# Nanobody design against integration host factor subunit alpha

The nanobody covered a largely hydrophobic, mostly helical surface of integration host factor subunit alpha from Pseudomonadota. Leucine, isoleucine, valine and phenylalanine made up much of this patch, with charged residues around it.

Target sequence: MASLTKADLAENLVETIGLTKKDAKDLVEGFFQVIRESLVDREQVKLSGFGNFEVREKSQRPGRNPKTGEEIPITARTVVTFRPGQKLKAKVENYMQE

Starting nanobody: QVQLVESGGGLVQAGGSLRLSCAASGFTVNSNPMNWFRRAPGKEREFVAAIYGRRGKTFYTDSVQGRFTISRDHAKNTVSLQMNSLRPEDTAVYYCAALTMDLFGLVFYWGQGTRVTVSA

Modelled complex:
């Protein structure tokens, strides 16, 4: 089963909208650049009917080396999550091939 | 509710200038790549210009490079297309479009269009 790539998205724009390959590639890069920039700024990205990208901060918390018992704090970190919308979840669940 | 409304079209003589505007509602113009397309009589719709990203990166189809400038105004939530050195072949209906993603992939939300006629 093949993976969908940015190149595949660009080719779809060429086929459906009639863009040149160069313009389609630049637009696809621009779309993902906007998403990236928003997440770096800790802003949520809402794609109506598809889902949301969110940035969550994980605070520093206590931890311990399981072999030595030495106290080693778990460092704070930033994570990006994607939460699919209900329409997307329903579409994936109801998709039947055979 | 996403809505895009173009304005500023009209009749202009070759060599002249015209500025198109696109008012956006339901989202901010910095949230998506914003675009202009055009459809000339008897031809297919073609890409004209795009603006995207925090720094407002732009690109243009070759035939308008150096003559047209896309810009946006966050405070007014508008996108503009400054068209200079207009030629009769620039005659078309011009469409504002926002690139987004829905259940069916990458798609454009389109405005209604504004007509530009460039007379010789």
């Amino acid at each position: 089963m093949a993976s969908l790539t940015k190149a595949d998205l660009a080719e779809n724009l060429v086929e459906t909208i009639g863009l040149t390959k160069k313009d389609a590639k630049d637009l696809v890069e621009g779309f993902f650049q906007v998403i990236r920039e928003s997440l770096v700024d800790r802003e949520q990205v809402k794609l109506s009917g598809f889902g949301n990208f969110e940035v969550r901060e994980k605070s520093q918390r206590p931890g311990r080396n399981p072999k030595t018992g030495e106290e080693i704090p778990i460092t704070a970190r930033t994570v990006v999550t994607f939460r699919p919308g209900q329409k997307l979840k329903a579409k994936v669940e109801n998709y039947m091939q055979e | 509710q996403v809505q895009l409304v173009e304005s500023g079209g009209g009749l202009v003589q070759a060599g002249g200038s015209l500025r198109l505007s696109c008012a956006a509602s339901g989202f901010t113009v910095n949230s998506n790549p914003m675009n202009w397309f055009r459809r000339a009589p008897g031809k297919e719709r073609e890409f004209v210009a795009a603006i995207y990203g925090r720094r407002g990166k732009t690109f243009y189809t070759d035939s308008v490079q150096g003559r047209f400038t896309i810009s946006r105004d966050h405070a007014k939530n508008t996108v503009s297309l400054q068209m200079n050195s207009l030629r009769p072949e620039d005659t078309a209906v011009y469409y504002c479009a926002a690139l987004t993603m829905d259940l069916f992939g990458l798609v454009f939300y389109w405005g209604q269009g504004t007509r530009v006629t460039v007379s010789a």

At the start, the binder's framework residues Phe37 and Phe47 covered target Leu19, CDR1 and CDR2 lay along the target helix from Asp26 to Glu37, and CDR3 reached target Leu9, Phe31, Phe50 and Leu88. Numbering is sequential along each chain and follows no antibody scheme.

All structures here were modeled, so every effect on binding should be read as computed and not measured. Each variant carried one or more binder replacements and was compared with the baseline, the best design up to that point.

## 1. Met101→Phe / Leu103→Gly

Met101→Phe / Leu103→Gly in CDR3 decreased predicted affinity. Phenylalanine kept the methionine's contacts with target Phe31 and Phe50, but glycine gave up the leucine's packing against target Gly49, Lys87 and Leu88. The missing leucine was the likelier cause, although the replacements were not separated.

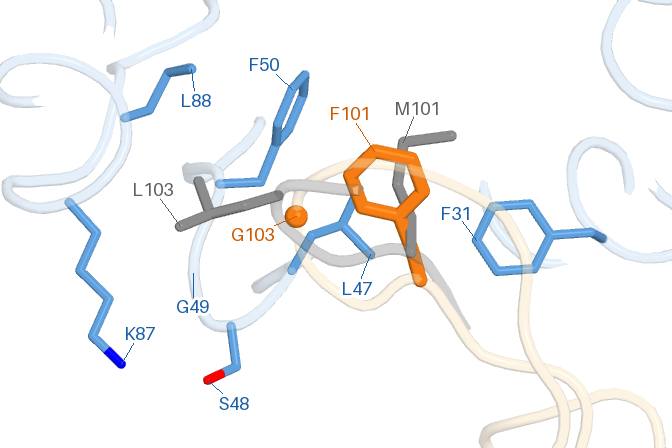
Met101→Phe / Leu103→Gly, with old side chains in gray, new ones in orange, and target residues including Phe31, Phe50, Lys87 and Leu88 in blue. In every panel, a dashed line is a polar contact in that particular model; the text follows the consensus of the predictions, so the two can differ.

## 2. Gly53→Ala

With Gly53→Ala in CDR2, the nanobody was predicted to bind far more weakly. Glycine had only grazed target Val34 and Glu37, yet the variant could not be placed reliably on the target. There may have been no room for a methyl group, or the loop may have needed a backbone shape that glycine adopts most easily.

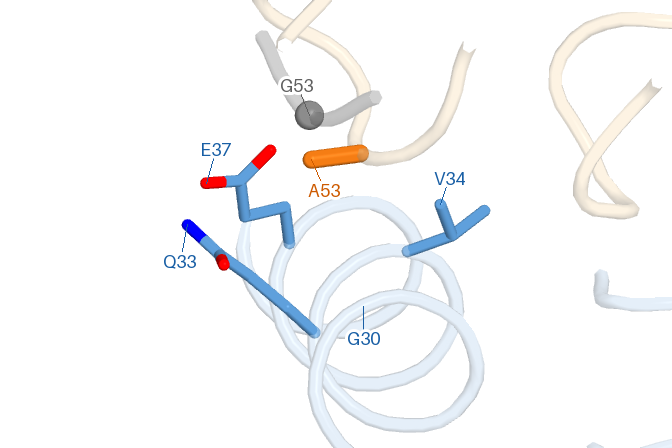
Gly53→Ala beside target Gly30, Gln33, Val34 and Glu37.

## 3. Leu103→Ser / Leu106→Gln

The CDR3 pair Leu103→Ser / Leu106→Gln sharply decreased predicted affinity. Leu103 had rested against target Gly49, Lys87 and Leu88, and Leu106 against target Leu9, Leu13 and Phe31. With both made polar, no dependable binding arrangement emerged, probably because serine and glutamine are costly to bury against nonpolar side chains.

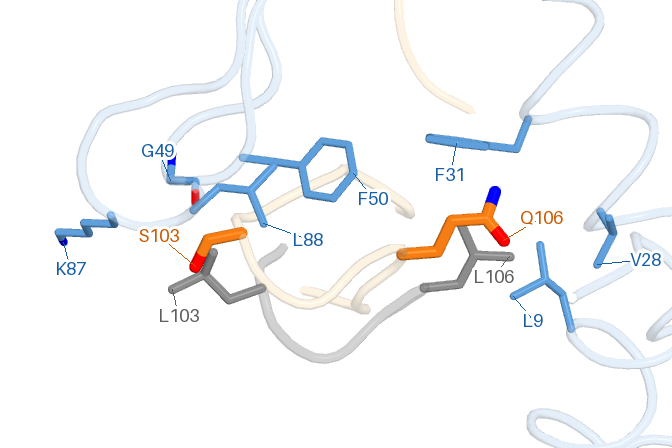
Leu103→Ser / Leu106→Gln laid onto the baseline's pose, near target Leu9, Phe31, Lys87 and Leu88.

## 4. Asn32→Ala / Arg54→Gly

Asn32→Ala / Arg54→Gly, in CDR1 and CDR2, increased predicted affinity and became the baseline. Alanine brushed target Val34, where asparagine had made no lasting contact, and glycine preserved the backbone hydrogen bond to target Glu37. Binder Pro33 gained target Gly30 and binder Met101 gained target Leu47, while binder Leu99 left target Phe31. The interface may have settled more favorably, but neither replacement could be credited alone.

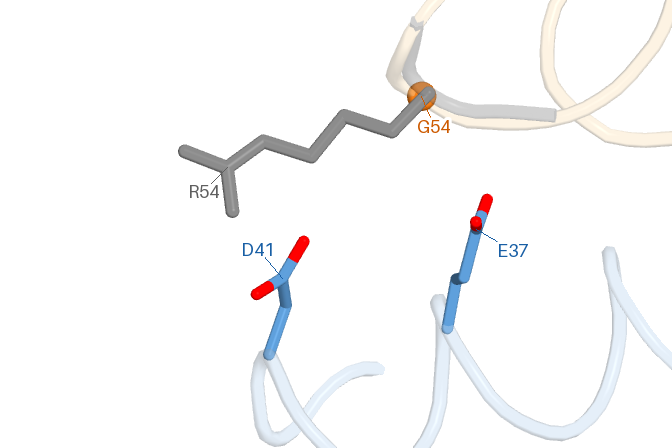
Arg54→Gly with target Glu37 and Asp41.

## 5. Ser31→Ala / Phe108→Tyr

The variant carrying Ser31→Ala / Phe108→Tyr, in CDR1 and CDR3, was predicted to bind much more weakly. Residue 31 still skimmed target Val34 and the ring at 108 still lay on target Ile17, though binder Pro33 lost target Gly30. These contacts did not explain so large a drop. One possibility was that the tyrosine hydroxyl sat poorly in nonpolar surroundings.

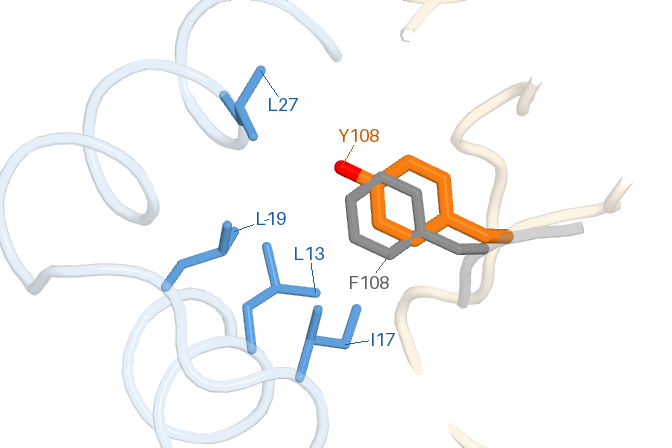
Phe108→Tyr among target Leu13, Ile17, Leu19 and Leu27.

## 6. Ala32→Tyr / Pro33→Met

Ala32→Tyr / Pro33→Met in CDR1 brought a large decrease in predicted affinity. Tyrosine lost alanine's light touch on target Val34, and methionine traded proline's contact with that valine for target Leu27. The whole binder shifted, separating its Phe37 from target Ile17 and its Phe47 from target Leu19. The added bulk probably levered the framework out of position.

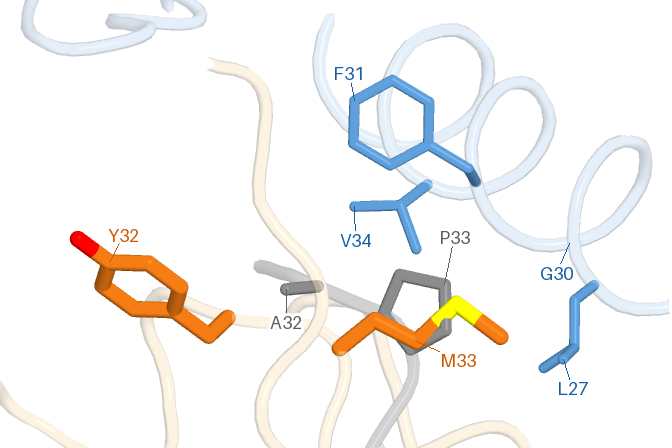
Ala32→Tyr / Pro33→Met with target Leu27, Gly30, Phe31 and Val34.

## 7. Asn35→Ile

After Asn35→Ile in CDR1, predicted affinity decreased. Isoleucine pressed against target Leu27, which asparagine had scarcely reached, so the contacts offered no explanation. Asparagine may have supported the nanobody's own loops in a way that a branched, nonpolar side chain could not.

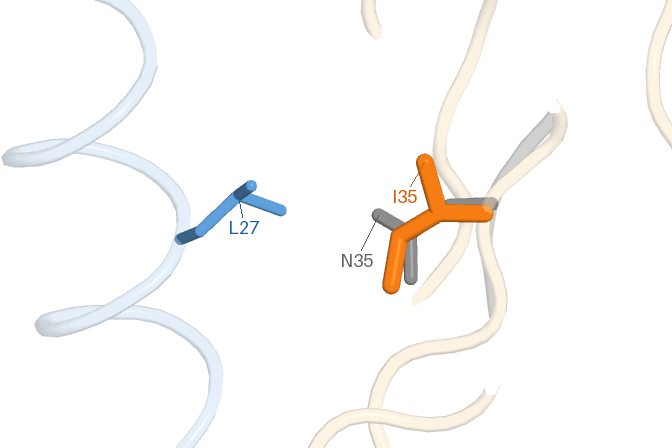
Asn35→Ile next to target Leu27.

## 8. Pro33→Val / Gly54→Arg

With Pro33→Val / Gly54→Arg, in CDR1 and CDR2, the design was predicted to bind more tightly, and both replacements were carried forward. Valine kept proline's contacts with target Gly30 and Val34 but not Phe31, which binder Leu99 regained. Binder Met101 lost target Leu47. The restored arginine kept the backbone hydrogen bond to target Glu37, added one to that residue's backbone, and formed a salt bridge with target Asp41. Its charge suited this acidic edge, but arginine had made no such bridge in the starting design, so the benefit may have depended on the accompanying CDR1 residues.

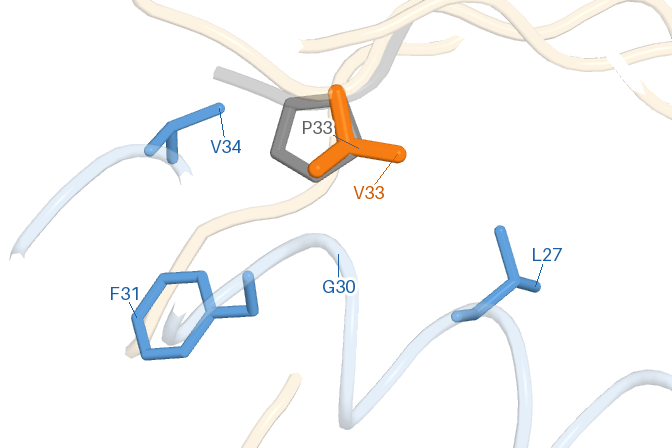
Pro33→Val facing target Leu27, Gly30, Phe31 and Val34.

## 9. Ala50→Ser

Ala50→Ser in CDR2 left predicted affinity about the same and was not retained. Both side chains made only glancing contact with target Leu27, suggesting room for a small hydroxyl. Binder Phe59 picked up target Asp23 and binder Phe104 picked up target Lys91, without evident benefit.

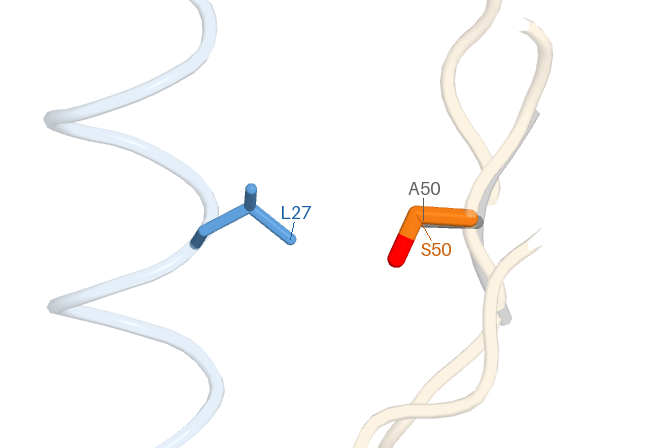
Ala50→Ser near target Leu27.

## 10. Gly105→Lys

Gly105→Lys in CDR3 increased predicted affinity and joined the baseline. Glycine had no consistent partner, whereas lysine lay against target Asn12. Nearby, binder Asp102 formed a salt bridge with target Lys87, and binder Leu103 made a backbone-to-backbone hydrogen bond with target Gly49. Binder Phe59 also reached target Asp23. Beyond its own contact, lysine may have steadied the loop in a shape that served its neighbors.

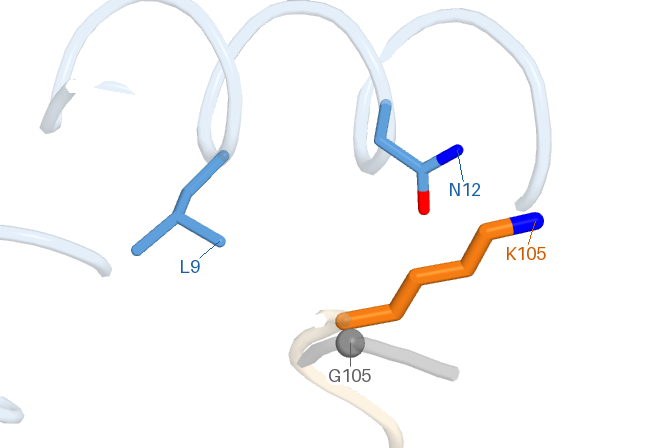
Gly105→Lys with target Leu9 and Asn12.

## 11. Met101→Tyr

The CDR3 variant Met101→Tyr was predicted to bind more weakly. Tyrosine kept target Phe31 and Phe50, exchanged target Leu9 for Leu47, and hydrogen-bonded to the backbone of target Ser48. However, binder Asp102 lost its salt bridge, and binder Val33 and Phe59 lost target Val34 and Asp23, respectively. Flexible methionine probably fitted this hydrophobic spot with less disturbance than a rigid ring.

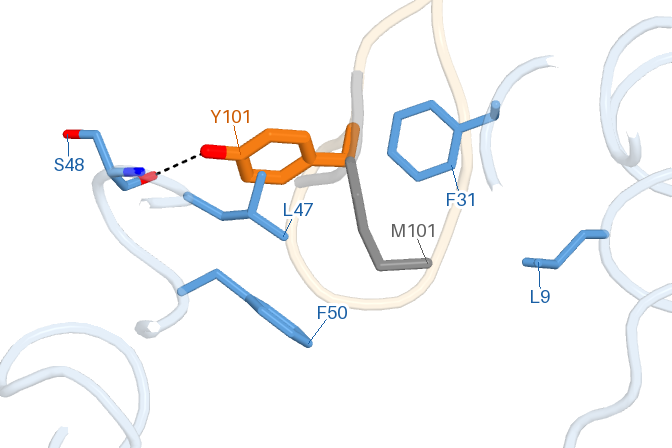
Met101→Tyr among target Leu9, Phe31, Leu47, Ser48 and Phe50.

## 12. Val33→Ser

Val33→Ser in CDR1 decreased predicted affinity. Valine had sat against target Gly30 and Val34, while serine only grazed target Phe31 and Val34. CDR2 gained contacts, including a salt bridge from Arg54 to target Glu43, but binder Phe37 lost target Ile17 and binder Phe47 lost target Leu19. A small polar group seemed a poor match for this nonpolar helix face.

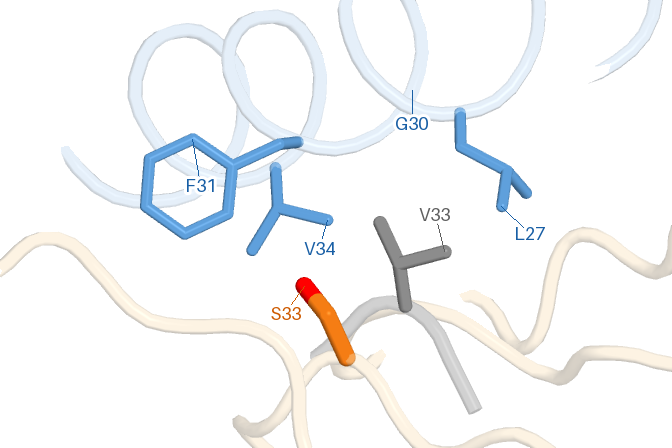
Val33→Ser beside target Leu27, Gly30, Phe31 and Val34.

## 13. Ala32→Tyr / Ala50→Glu

Combining Ala32→Tyr / Ala50→Glu, in CDR1 and CDR2, gave a design predicted to bind more weakly. Tyrosine made only faint contact with target Val34 and Lys46. Glutamate lay more closely against target Leu27 than alanine had, while binder Phe59 lost target Asp23 and Leu27 and binder Phe47 lost target Leu19. Placing a charge against leucine was a plausible cost, though tyrosine may have contributed.

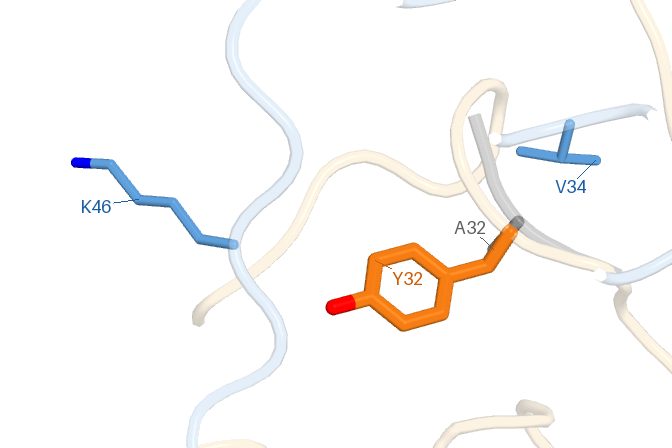
Ala32→Tyr with target Val34 and Lys46.

## 14. Tyr52→Thr / Phe104→Leu

For Tyr52→Thr / Phe104→Leu, in CDR2 and CDR3, predicted affinity decreased. Tyrosine had spanned target Gly30, Gln33 and Val34, whereas threonine reached only the glycine, hydrogen-bonding to its backbone. Leucine kept phenylalanine's contact with target Leu4 but not Leu88. The new hydrogen bond apparently could not make up for the surface the rings had covered.

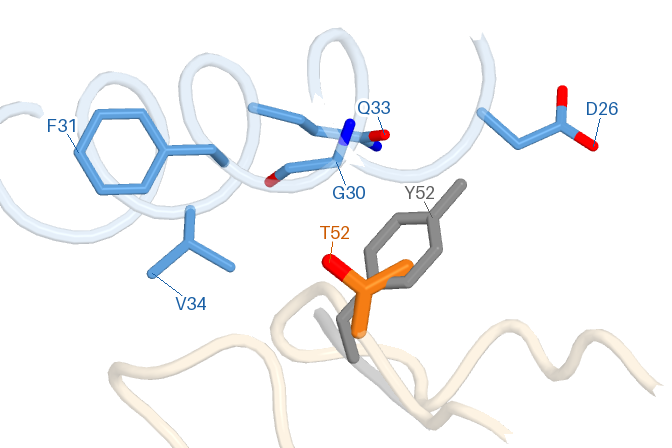
Tyr52→Thr near target Gly30, Gln33 and Val34.

## 15. Lys105→Pro

With Lys105→Pro in CDR3, the nanobody was predicted to bind far more weakly. Proline gave up target Asn12 and hardly reached target Leu9. Binder Met101 also lost that leucine, and binder Val33 and Phe59 lost target Val34 and Asp23, respectively. Because glycine had been tolerated here, proline's restricted backbone probably distorted the loop.

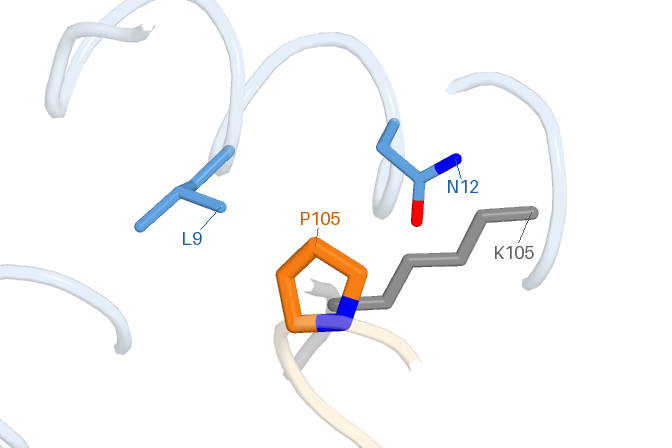
Lys105→Pro beside target Leu9 and Asn12.

## 16. Leu103→Gly / Lys105→Gly

Leu103→Gly / Lys105→Gly in CDR3 decreased predicted affinity. The backbone hydrogen bond to target Gly49 survived, but leucine's contacts with target Lys87, Leu88 and Lys91 disappeared, as did lysine's with target Asn12. Binder Asp102 also lost its salt bridge. Reduced packing and a looser loop probably both played a part.

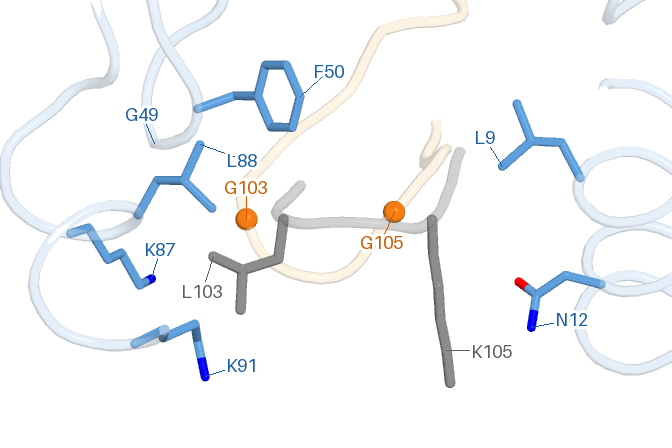
Leu103→Gly / Lys105→Gly with target Asn12, Gly49, Lys87, Leu88 and Lys91.

## 17. Arg54→Ser / Arg55→Gly

After Arg54→Ser / Arg55→Gly in CDR2, predicted affinity was essentially unchanged, and the baseline stood. Serine lost the salt bridge to target Asp41 but hydrogen-bonded to target Glu37 through both backbone and side chain. Residue 55 had no stable target contact in either form. The salt bridge therefore appeared dispensable.

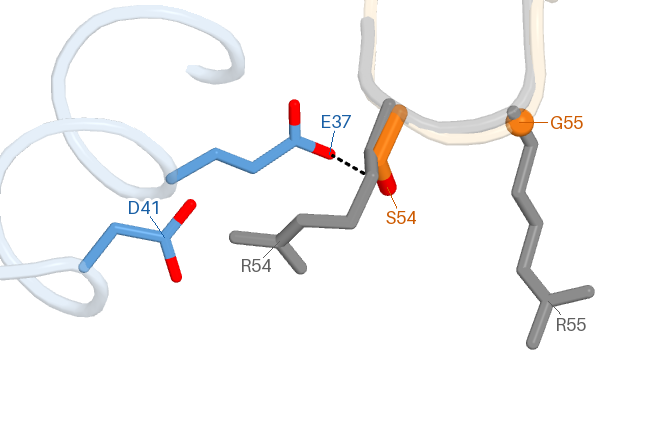
Arg54→Ser / Arg55→Gly near target Glu37 and Asp41.

## The best design and what the predictions favored

Variant 10 was the best overall and was predicted to bind far more tightly than the starting nanobody, from which it differed by Asn32→Ala / Pro33→Val / Gly105→Lys.

Final sequence: QVQLVESGGGLVQAGGSLRLSCAASGFTVNSAVMNWFRRAPGKEREFVAAIYGRRGKTFYTDSVQGRFTISRDHAKNTVSLQMNSLRPEDTAVYYCAALTMDLFKLVFYWGQGTRVTVSA

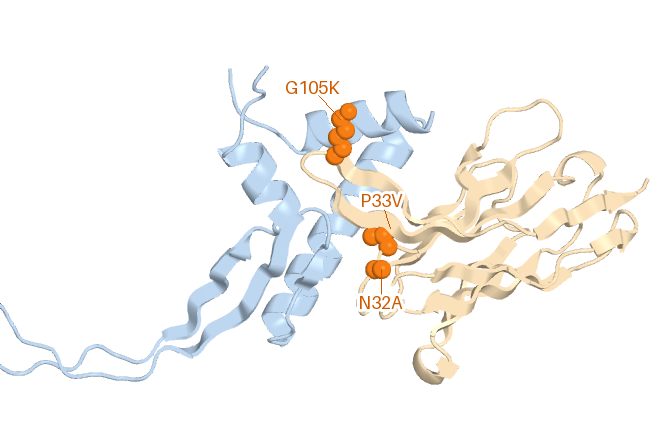
The whole final complex, with the target in pale blue, the binder in pale orange, and the side chains that differ from the start as orange spheres.

The predictions favored a largely hydrophobic CDR3: flexible Met101 and aliphatic Leu106 around target Leu9 and Phe31, Leu99 on target Leu27, Leu103 and Phe104 by target Leu88, and Phe108 on target Ile17. Lysine was preferred to glycine or proline at binder position 105, and it came with polar links from the loop to target Gly49 and Lys87.

Along the target helix bearing Gly30 and Val34, they favored a binder with a small residue at 32, a compact nonpolar one at 33, asparagine at 35, alanine or serine at 50, an aromatic ring at 52 and glycine at 53. Binder position 54 was more permissive, as its backbone bonded to target Glu37 with every side chain tried. Binder Phe37, Phe47 and Phe59 covered the target from Ile17 to Leu27.

The clearest single replacements to avoid in the binder were alanine at 53 and proline at 105, followed by serine at 33, isoleucine at 35 and tyrosine at 101. Paired replacements also argued, less specifically, against bulk at 32 and 33, charge at 50, tyrosine at 108, and removing the CDR3 leucines or making them polar. An added hydrogen bond or salt bridge did not reliably increase predicted affinity when hydrophobic packing was lost along with it.